Client: An arginine juts from a loop at the edge of this site, beside a patch of strands and prolines. The target is the bacterial spore germination immunoglobulin-like domain-containing protein from Streptosporangiales, and the binder is a nanobody.

The target sequence is: MKVPAEQLAGMLHGQVVDPGAQPTHVVHRDEGWTVDVSWEVTGELVDWLAGCWQLEIIADLMGGGETRHPSPPVELTFTPGSGRYTASIPMRGQLAPGTYDLVVNLTTTTAAGTAGALGGFVVISKVTVKE

The starting nanobody is: QVQLQESGGGLVQAGGSLRLSCAASGSTISNYLVGWYRQAPGKQRELVAVISLGVTDYADSVKGRFTISRDNAKNTVYLQMDSLRPEDTAVYYCNAELRPWNYENYWGQGTQVTVSS

Backbone model:
Amino acid sequence: MKVPAEQLAGMLHGQVVDPGAQPTHVVHRDEGWTVDVSWEVTGELVDWLAGCWQLEIIADLMGGGETRHPSPPVELTFTPGSGRYTASIPMRGQLAPGTYDLVVNLTTTTAAGTAGALGGFVVISKVTVKE
Amino acid sequence: QVQLQESGGGLVQAGGSLRLSCAASGSTISNYLVGWYRQAPGKQRELVAVISLGVTDYADSVKGRFTISRDNAKNTVYLQMDSLRPEDTAVYYCNAELRPWNYENYWGQGTQVTVSS
């Protein structure tokens, strides 16, 4: 079921950031790099949202498997009156050297703890983790 | 504007413990990336520990000995330092960053930790 955009719409943005707070696609494993995430929900229904966001980074190693960071996902409650959210996810030491697609995965849970209807993802392609 | 005030530093014998506090005022920092850094004389400032939304990370040199935590009700981040060594001697600084919508970056003035052998 689709909700009209004037009632509810969203955007999700993610980027890898080096220790100097600069966007990059190349990081060193043991330096303080992060995945910085922002998302926004707009429209007339924003103030009626209930529950929590669940945020995680799915690291997909080219030619290998997936891992999830953090585990469990971080949780953010919905903010009444504001539809804007930001998070910086520390990643130092979390990924072995290699080239990854990083999926910023955003889901929701209801107040009862069940899967919510809102969500999305964005892919940060070809992130290289070096020694 | 956020102001950060470190406290809890001092002189302690090797093997001892200290708890540093970073109290924030002006605005809540519950969603900030908050870190403890340290700088020994003649050395570069180095990251010690970081916390963001409950996710923590540590420099290898302190892993297993230091614990970062946050009390949102007090708008305060802590660094529990156990099994202290003389090489932990430094000025410890608190840093709070908020991004990516608006970049905010705040530093405290630092608190001295001295570990005697």
């Amino acid at each position: 079921m689709k909700v009209p955009a004037e009632q509810l719409a969203g955007m999700l943005h993610g980027q890898v950031v080096d220790p100097g707070a600069q966007p990059t696609h190349v990081v060193h494993r043991d330096e303080g790099w992060t995945v910085d995430v922002s998302w926004e929900v707009t429209g007339e229904l924003v103030d009626w949202l209930a529950g929590c966001w669940q945020l995680e980074i799915i690291a997909d190693l080219m030619g290998g498997g997936e891992t999830r960071h953090p585990s469990p996902p971080v949780e953010l409650t919905f903010t009444p009156g504001s539809g804007r959210y930001t998070a910086s996810i520390p990643m130092r030491g979390q990924l072995a050297p290699g080239t990854y697609d990083l999926v910023v995965n955003l889901t929701t849970t209801t107040a009862a703890g069940t899967a919510g209807a809102l969500g999305g993802f964005v892919v940060i392609s070809k992130v290289t983790v070096k020694e | 504007q956020v102001q950060l005030q470190e406290s809890g530093g001092g002189l302690v014998q090797a093997g001892g413990s200290l708890r540093l506090s970073c109290a924030a005022s002006g605005s809540t920092i519950s969603n900030y990336l908050v870190g403890w850094y340290r700088q020994a004389p003649g050395k570069q400032r180095e990251l010690v520990a970081v916390i963001s939304l409950g996710v923590t990370d540590y420099a290898d040199s302190v892993k297993g000995r230091f614990t970062i935590s946050r009390d949102n009700a007090k708008n305060t981040v802590y660094l529990q330092m156990d099994s202290l060594r003389p090489e932990d001697t430094a000025v410890y600084y608190c840093n709070a960053e908020l991004r990516p919508w608006n970049y905010e970056n705040y530093w405290g003035q630092g608190t001295q930790v001295t570990v005697s052998s």

How do they meet?

Consultant: Every structure and outcome here is computed, not measured. Numbering runs sequentially along each chain, without an antibody scheme, so your arginine is target Arg92. It forms salt bridges with binder Asp57 and Asp60. The nanobody's CDR2 loop covers a hydrophobic patch around target Val74 and Pro90, while CDR3 lies across the strands bearing target Asp36, Ser38 and Thr86.

Client: What does Pro100→Val do in CDR3?

Consultant: It ranks far worse than the starting design. The proline rests against target Val37 and Ser38, whereas the valine mutant has no reliably predicted placement. Proline restricts the backbone, so it may hold the loop in shape for its neighbours.

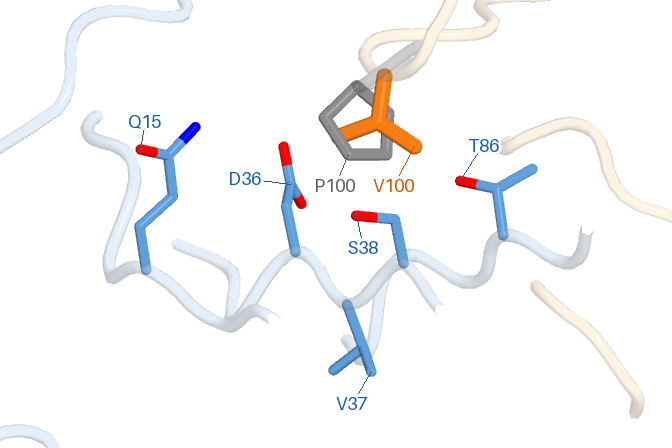
Pro100→Val near target Val37 and Ser38, with the old side chain gray, the new one orange and target residues blue. Here and below, any dashes link polar atoms that lie close in one sampled model; only those that persist from model to model count as bonds in the text.

Client: And Tyr58→Trp, in CDR2?

Consultant: That mutant ranks worse. Either residue hydrogen-bonds to target Arg92 through its own backbone. Elsewhere, binder Trp101 loses contact with target Met11, and binder Lys63 is no longer near the like charge of Arg92. These mixed changes don't clearly explain the decline.

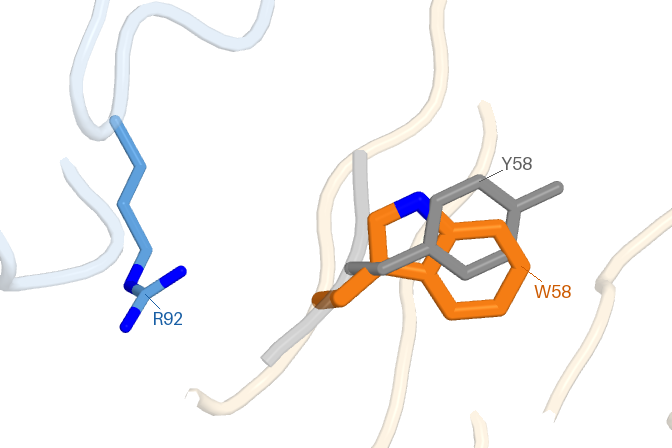
Tyr58→Trp beside target Arg92.

Client: How about Val55→Ser, in the same loop?

Consultant: It ranks far worse. Valine lies against target Pro70 and Pro90, and with serine the docking becomes uncertain. A small polar side chain is probably a poor partner for those nonpolar rings.

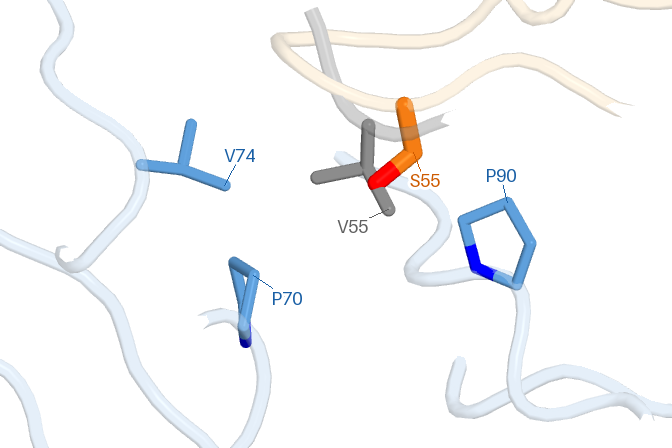
Val55→Ser with target Pro70, Val74 and Pro90.

Client: What happens with Arg99→Lys in CDR3?

Consultant: The ranking is far worse. Arginine makes a salt bridge with target Asp36 and a hydrogen bond to Thr34, while its backbone bonds to Thr86. Lysine keeps the charge but yields no dependable complex, suggesting that arginine's broad, hydrogen-bonding tip matters too.

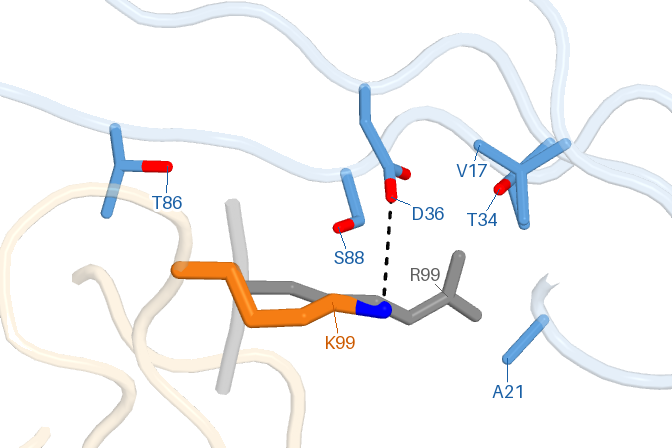
Arg99→Lys near target Thr34, Asp36 and Thr86.

Client: Suppose CDR2 takes Ser52→Thr/Leu53→Ile/Asp57→Tyr.

Consultant: Together they rank far worse, with no convincing docking. In the starting design, Ser52 hydrogen-bonds to the backbone of target Ser88, Leu53 touches target Val74, Leu76 and Ala87, and Asp57 pairs with target Arg92. Branching near the backbone or the lost charge could be responsible, but the effects can't be separated.

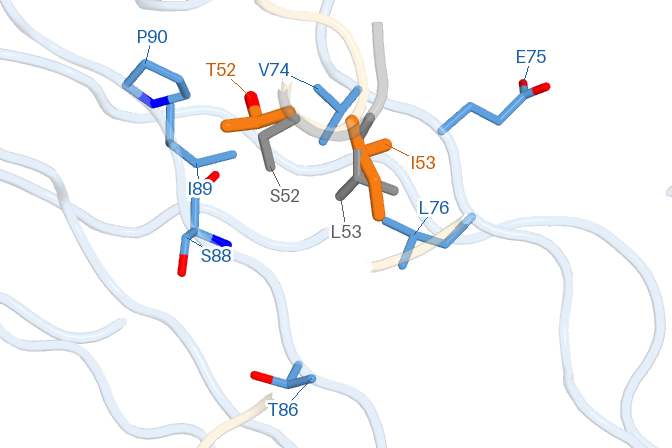
Ser52→Thr and Leu53→Ile overlaid on the earlier pose, near target Val74, Leu76 and Ser88.

Client: And Ser52→Tyr alone?

Consultant: This also ranks far worse. Serine fits against target Ser88 and Pro90, while the tyrosine mutant can't be placed with confidence. Perhaps this version of the loop cannot accommodate a large ring tipped with a hydroxyl.

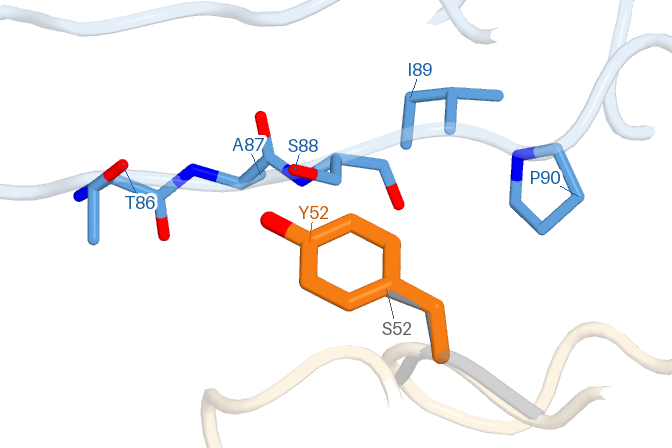
Ser52→Tyr overlaid on the earlier pose, beside target Ser88, Ile89 and Pro90.

Client: What about Ser52→Pro?

Consultant: Proline ranks far worse too, leaving the complex unresolved. It lacks the hydroxyl that bonds to target Ser88, and its ring may distort the binder's backbone.

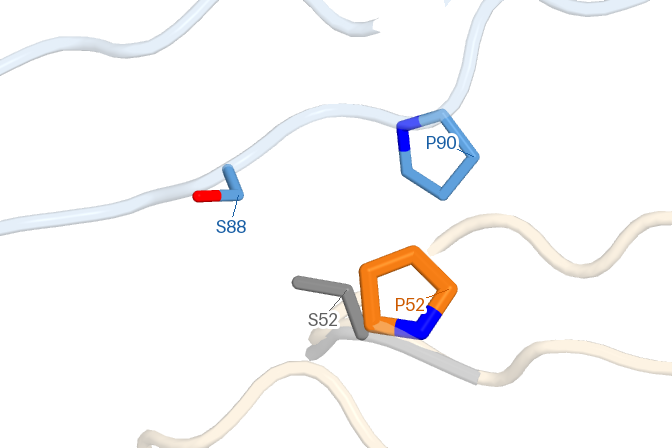
Ser52→Pro overlaid on the earlier pose, with target Ser88 and Pro90.

Client: How does Ser52→Phe/Leu53→Val/Trp101→Tyr fare, spanning CDR2 and CDR3?

Consultant: It ranks better and becomes the working design. Phe52 trades serine's hydrogen bond for broad packing across target Val74, Ala87, Ser88, Ile89 and Pro90, while the shorter Val53 keeps only Val74. Tyr101 retains tryptophan's contacts with target Ser38, Arg84 and Thr86, but gives up Met11, Trp39, Glu40 and a hydrogen bond to the Tyr85 backbone.

Elsewhere, binder Pro100 gains contact with target Thr86 as binder Leu98 loses its packing there, and binder Tyr103 reaches target Ala21. The salt bridges to target Arg92 disappear. Phenylalanine covering the hydrophobic patch is a plausible benefit, though no mutation is isolated. Tyrosine's different result at 52 could reflect its hydroxyl or the larger Leu53 beside it.

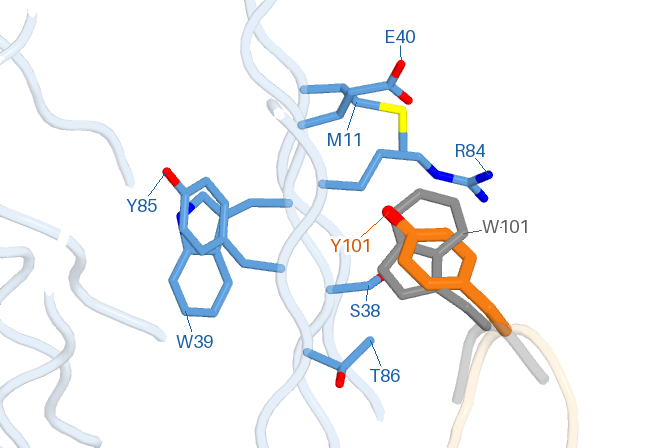
Trp101→Tyr among target Ser38, Arg84 and Thr86.

Client: From there, what does Glu97→Trp do in CDR3?

Consultant: It ranks far worse than the working design. Glutamate only grazes target Ala21, yet tryptophan leaves no trustworthy pose. So faint a contact doesn't explain the result.

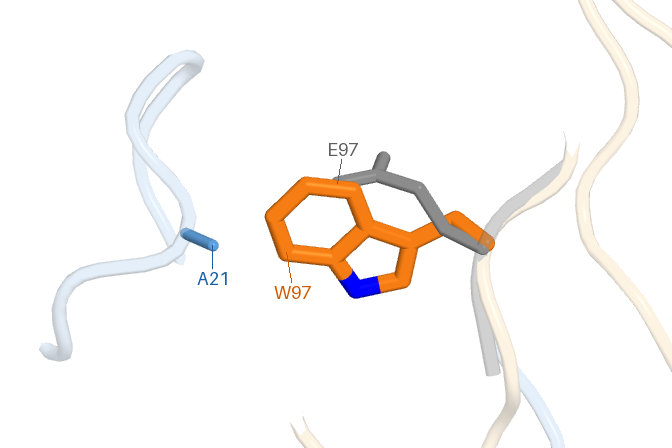
Glu97→Trp overlaid on the earlier pose, near target Ala21.

Client: And Leu33→Ile/Tyr103→Arg, in CDR1 and CDR3?

Consultant: The pair ranks far worse, and its placement is uncertain. Leu33 sits against target Ser88 in the working design, and Tyr103 against target Ala21. Either the altered branching or the added charge might upset the fit.

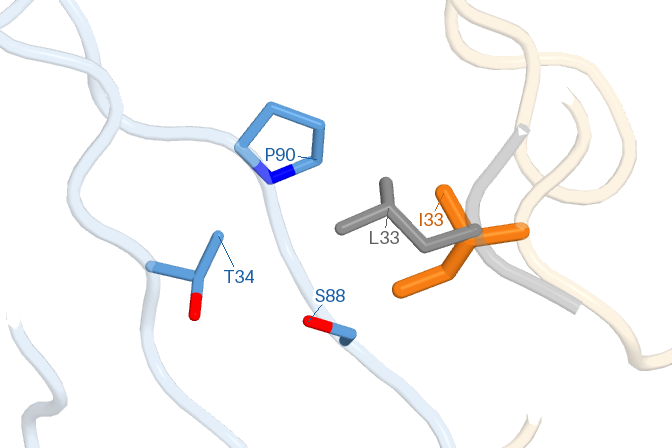
Leu33→Ile with target Thr34, Ser88 and Pro90.

Client: What of Asn31→Arg/Tyr58→Arg/Tyr101→Glu, one in each CDR?

Consultant: That combination ranks far worse, without a credible complex. Asn31 and Tyr58 merely brush target Leu76 and Arg92, respectively, but Tyr101 lies against target Ser38, Arg84 and Thr86. Glutamate removes that ring, and arginine at 58 might repel Arg92, though the cause remains open.

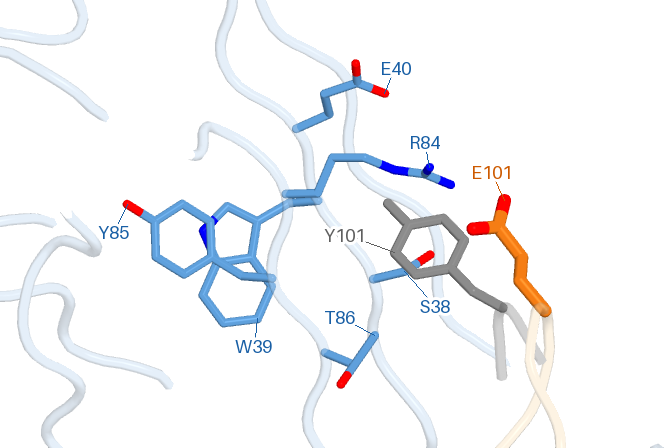
Tyr101→Glu overlaid on the earlier pose, near target Ser38, Arg84 and Thr86.

Client: How does Asn31→Trp do by itself?

Consultant: It ranks far worse. Asparagine hardly reaches target Leu76, and with tryptophan the nanobody has no well-defined position. The contacts offer no clear reason, although the bulky ring may crowd nearby loops.

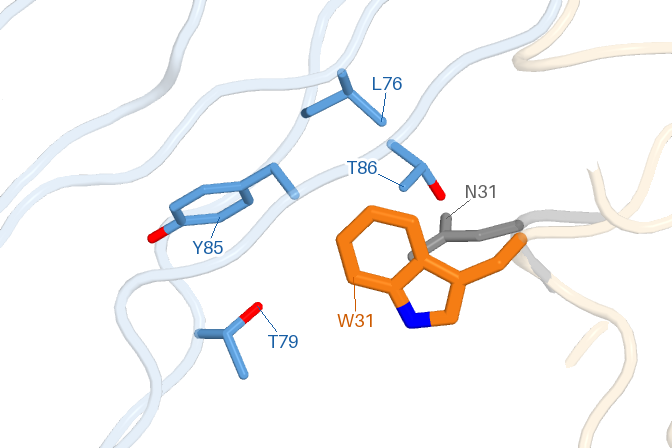
Asn31→Trp overlaid on the earlier pose, near target Leu76 and Tyr85.

Client: What does Val55→Ser do now that Phe52 is present?

Consultant: Again it ranks far worse. Valine's packing against target Pro70 and Pro90 gives way to an unreliable pose. The same result in both backgrounds strengthens the case for a nonpolar side chain here.

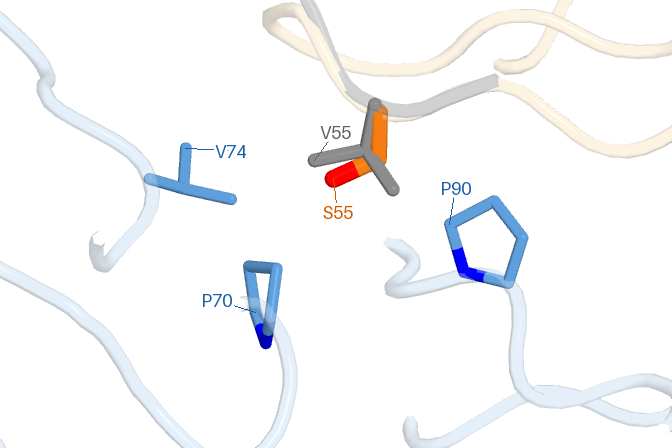
Val55→Ser overlaid on the earlier pose, beside target Pro70, Val74 and Pro90.

Client: And Tyr58→Gln/Leu98→Ile, in CDR2 and CDR3?

Consultant: This mutant ranks better, so both mutations join the working design. Before and after, position 58 just skims target Arg92 and position 98 skims target Thr86. Binder Tyr103 loses its packing against target Ala21. Those contacts don't account for the gain, and neither mutation can take sole credit.

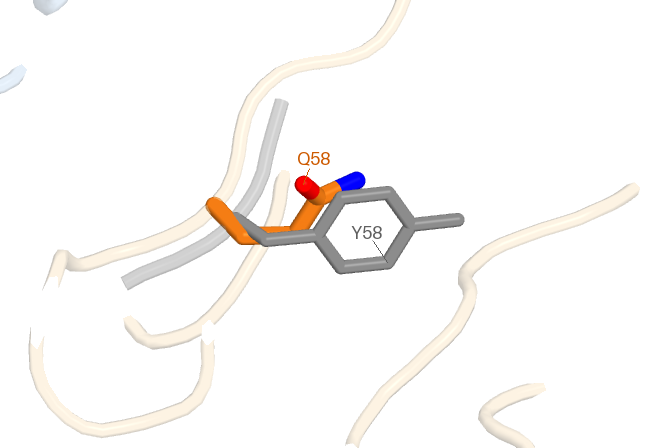
Tyr58→Gln, with no target residue close enough to be drawn.

Client: What comes of Val50→Gly in CDR2?

Consultant: It ranks better and is carried forward. Valine presses against target Pro90, which glycine scarcely reaches, but new contacts appear elsewhere. Binder Asp57 hydrogen-bonds to the backbone of target Met91, and framework Asp60 of the binder gains a salt bridge with target Arg29 and a backbone hydrogen bond to target Asp30. Removing the side chain may let this face settle closer to the target's loops.

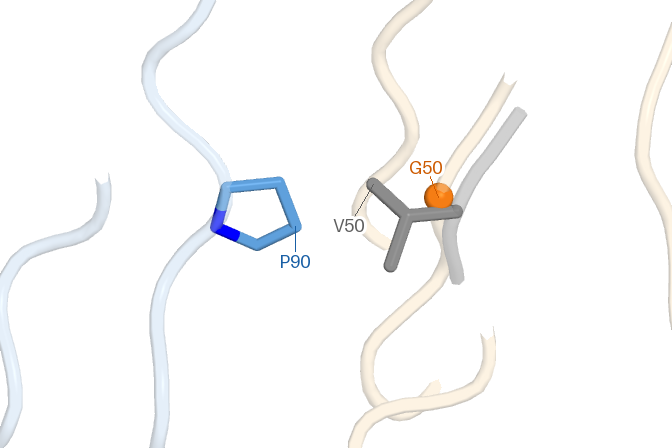
Val50→Gly beside target Pro90.

Client: Suppose we take Leu33→Val/Gln58→Tyr/Tyr101→Trp.

Consultant: That ranks far worse, with no secure docking. It shortens Leu33 against target Ser88, enlarges Gln58 near target Asp30 and Arg92, and enlarges Tyr101 against target Ser38, Arg84 and Thr86. Tyr58 and Trp101 both occur in the starting design, which casts suspicion on Val33, but they may suit the changed background less well.

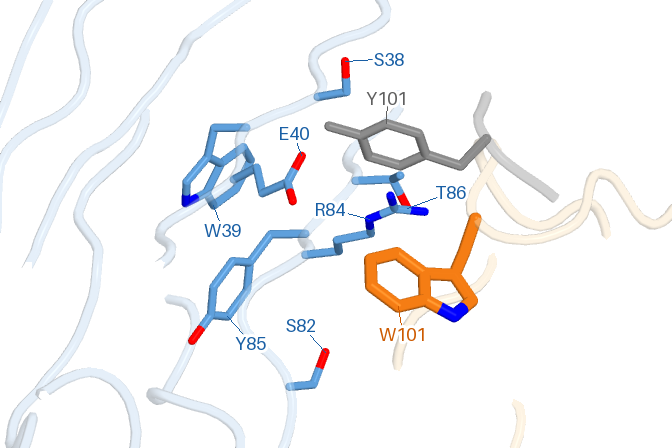
Tyr101→Trp overlaid on the earlier pose, among target Ser38, Arg84 and Thr86.

Client: And Gln58→Asn?

Consultant: It ranks about the same, and the working design keeps glutamine. Both amides make only glancing contact with target Asp30 and Arg92, so the difference in length seems unimportant.

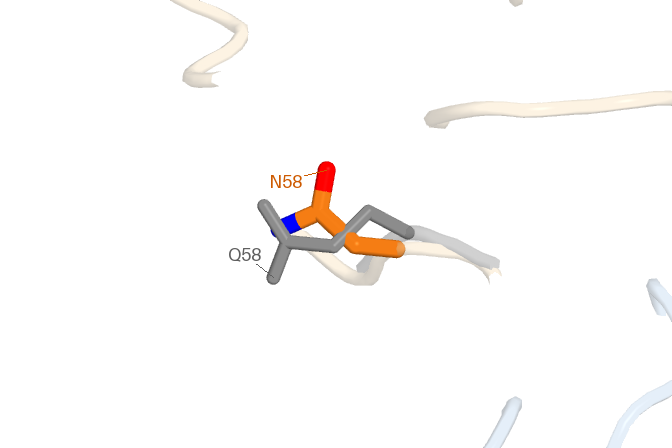
Gln58→Asn, with no target residue near enough to be drawn.

Client: Which design is best overall?

Consultant: The one carrying Val50→Gly/Ser52→Phe/Leu53→Val/Tyr58→Gln/Leu98→Ile/Trp101→Tyr. It ranks far better than the start, and its interface is predicted with confidence.

Its sequence is: QVQLQESGGGLVQAGGSLRLSCAASGSTISNYLVGWYRQAPGKQRELVAGIFVGVTDQADSVKGRFTISRDNAKNTVYLQMDSLRPEDTAVYYCNAEIRPYNYENYWGQGTQVTVSS

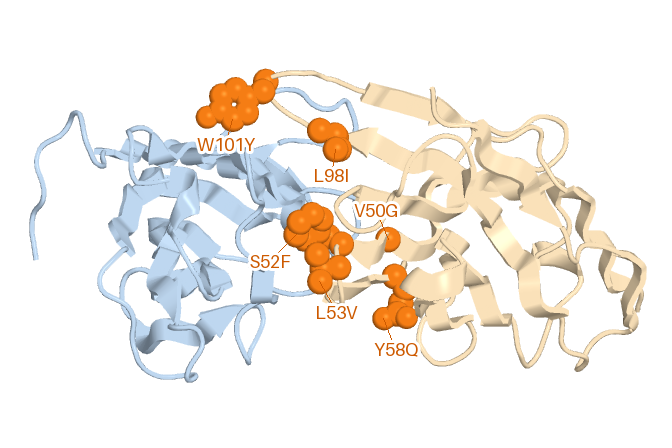
The whole final complex, with the target pale blue, the binder pale orange and side chains that differ from the start as orange spheres.

Client: So what does this target want from a binder?

Consultant: The predictions favor nonpolar CDR2 side chains over the target patch formed by Pro70, Val74, Leu76, Ile89 and Pro90. Binder Phe52 covers much of it, accompanied by Val53 and Val55, with Leu33 nearby on target Ser88. In CDR3, they favor Arg99 for target Asp36 and Thr34, a rigid Pro100, and an aromatic Tyr101 against target Ser38, Arg84 and Thr86.

At the polar edge, binder Asp57 bonds to the backbone of target Met91 and Arg92, the backbone of binder Leu47 bonds to Arg92, and binder Asp60 pairs with target Arg29. Glycine is preferred to valine at binder position 50, and either amide serves at 58.

The mutations to avoid, by these predictions, are serine at 55, lysine at 99, valine at 100, and tryptophan at 31, 58 or 97. Tyrosine and proline at 52 are also disfavored, at least in the starting background, so a side chain there is best judged together with its neighbours.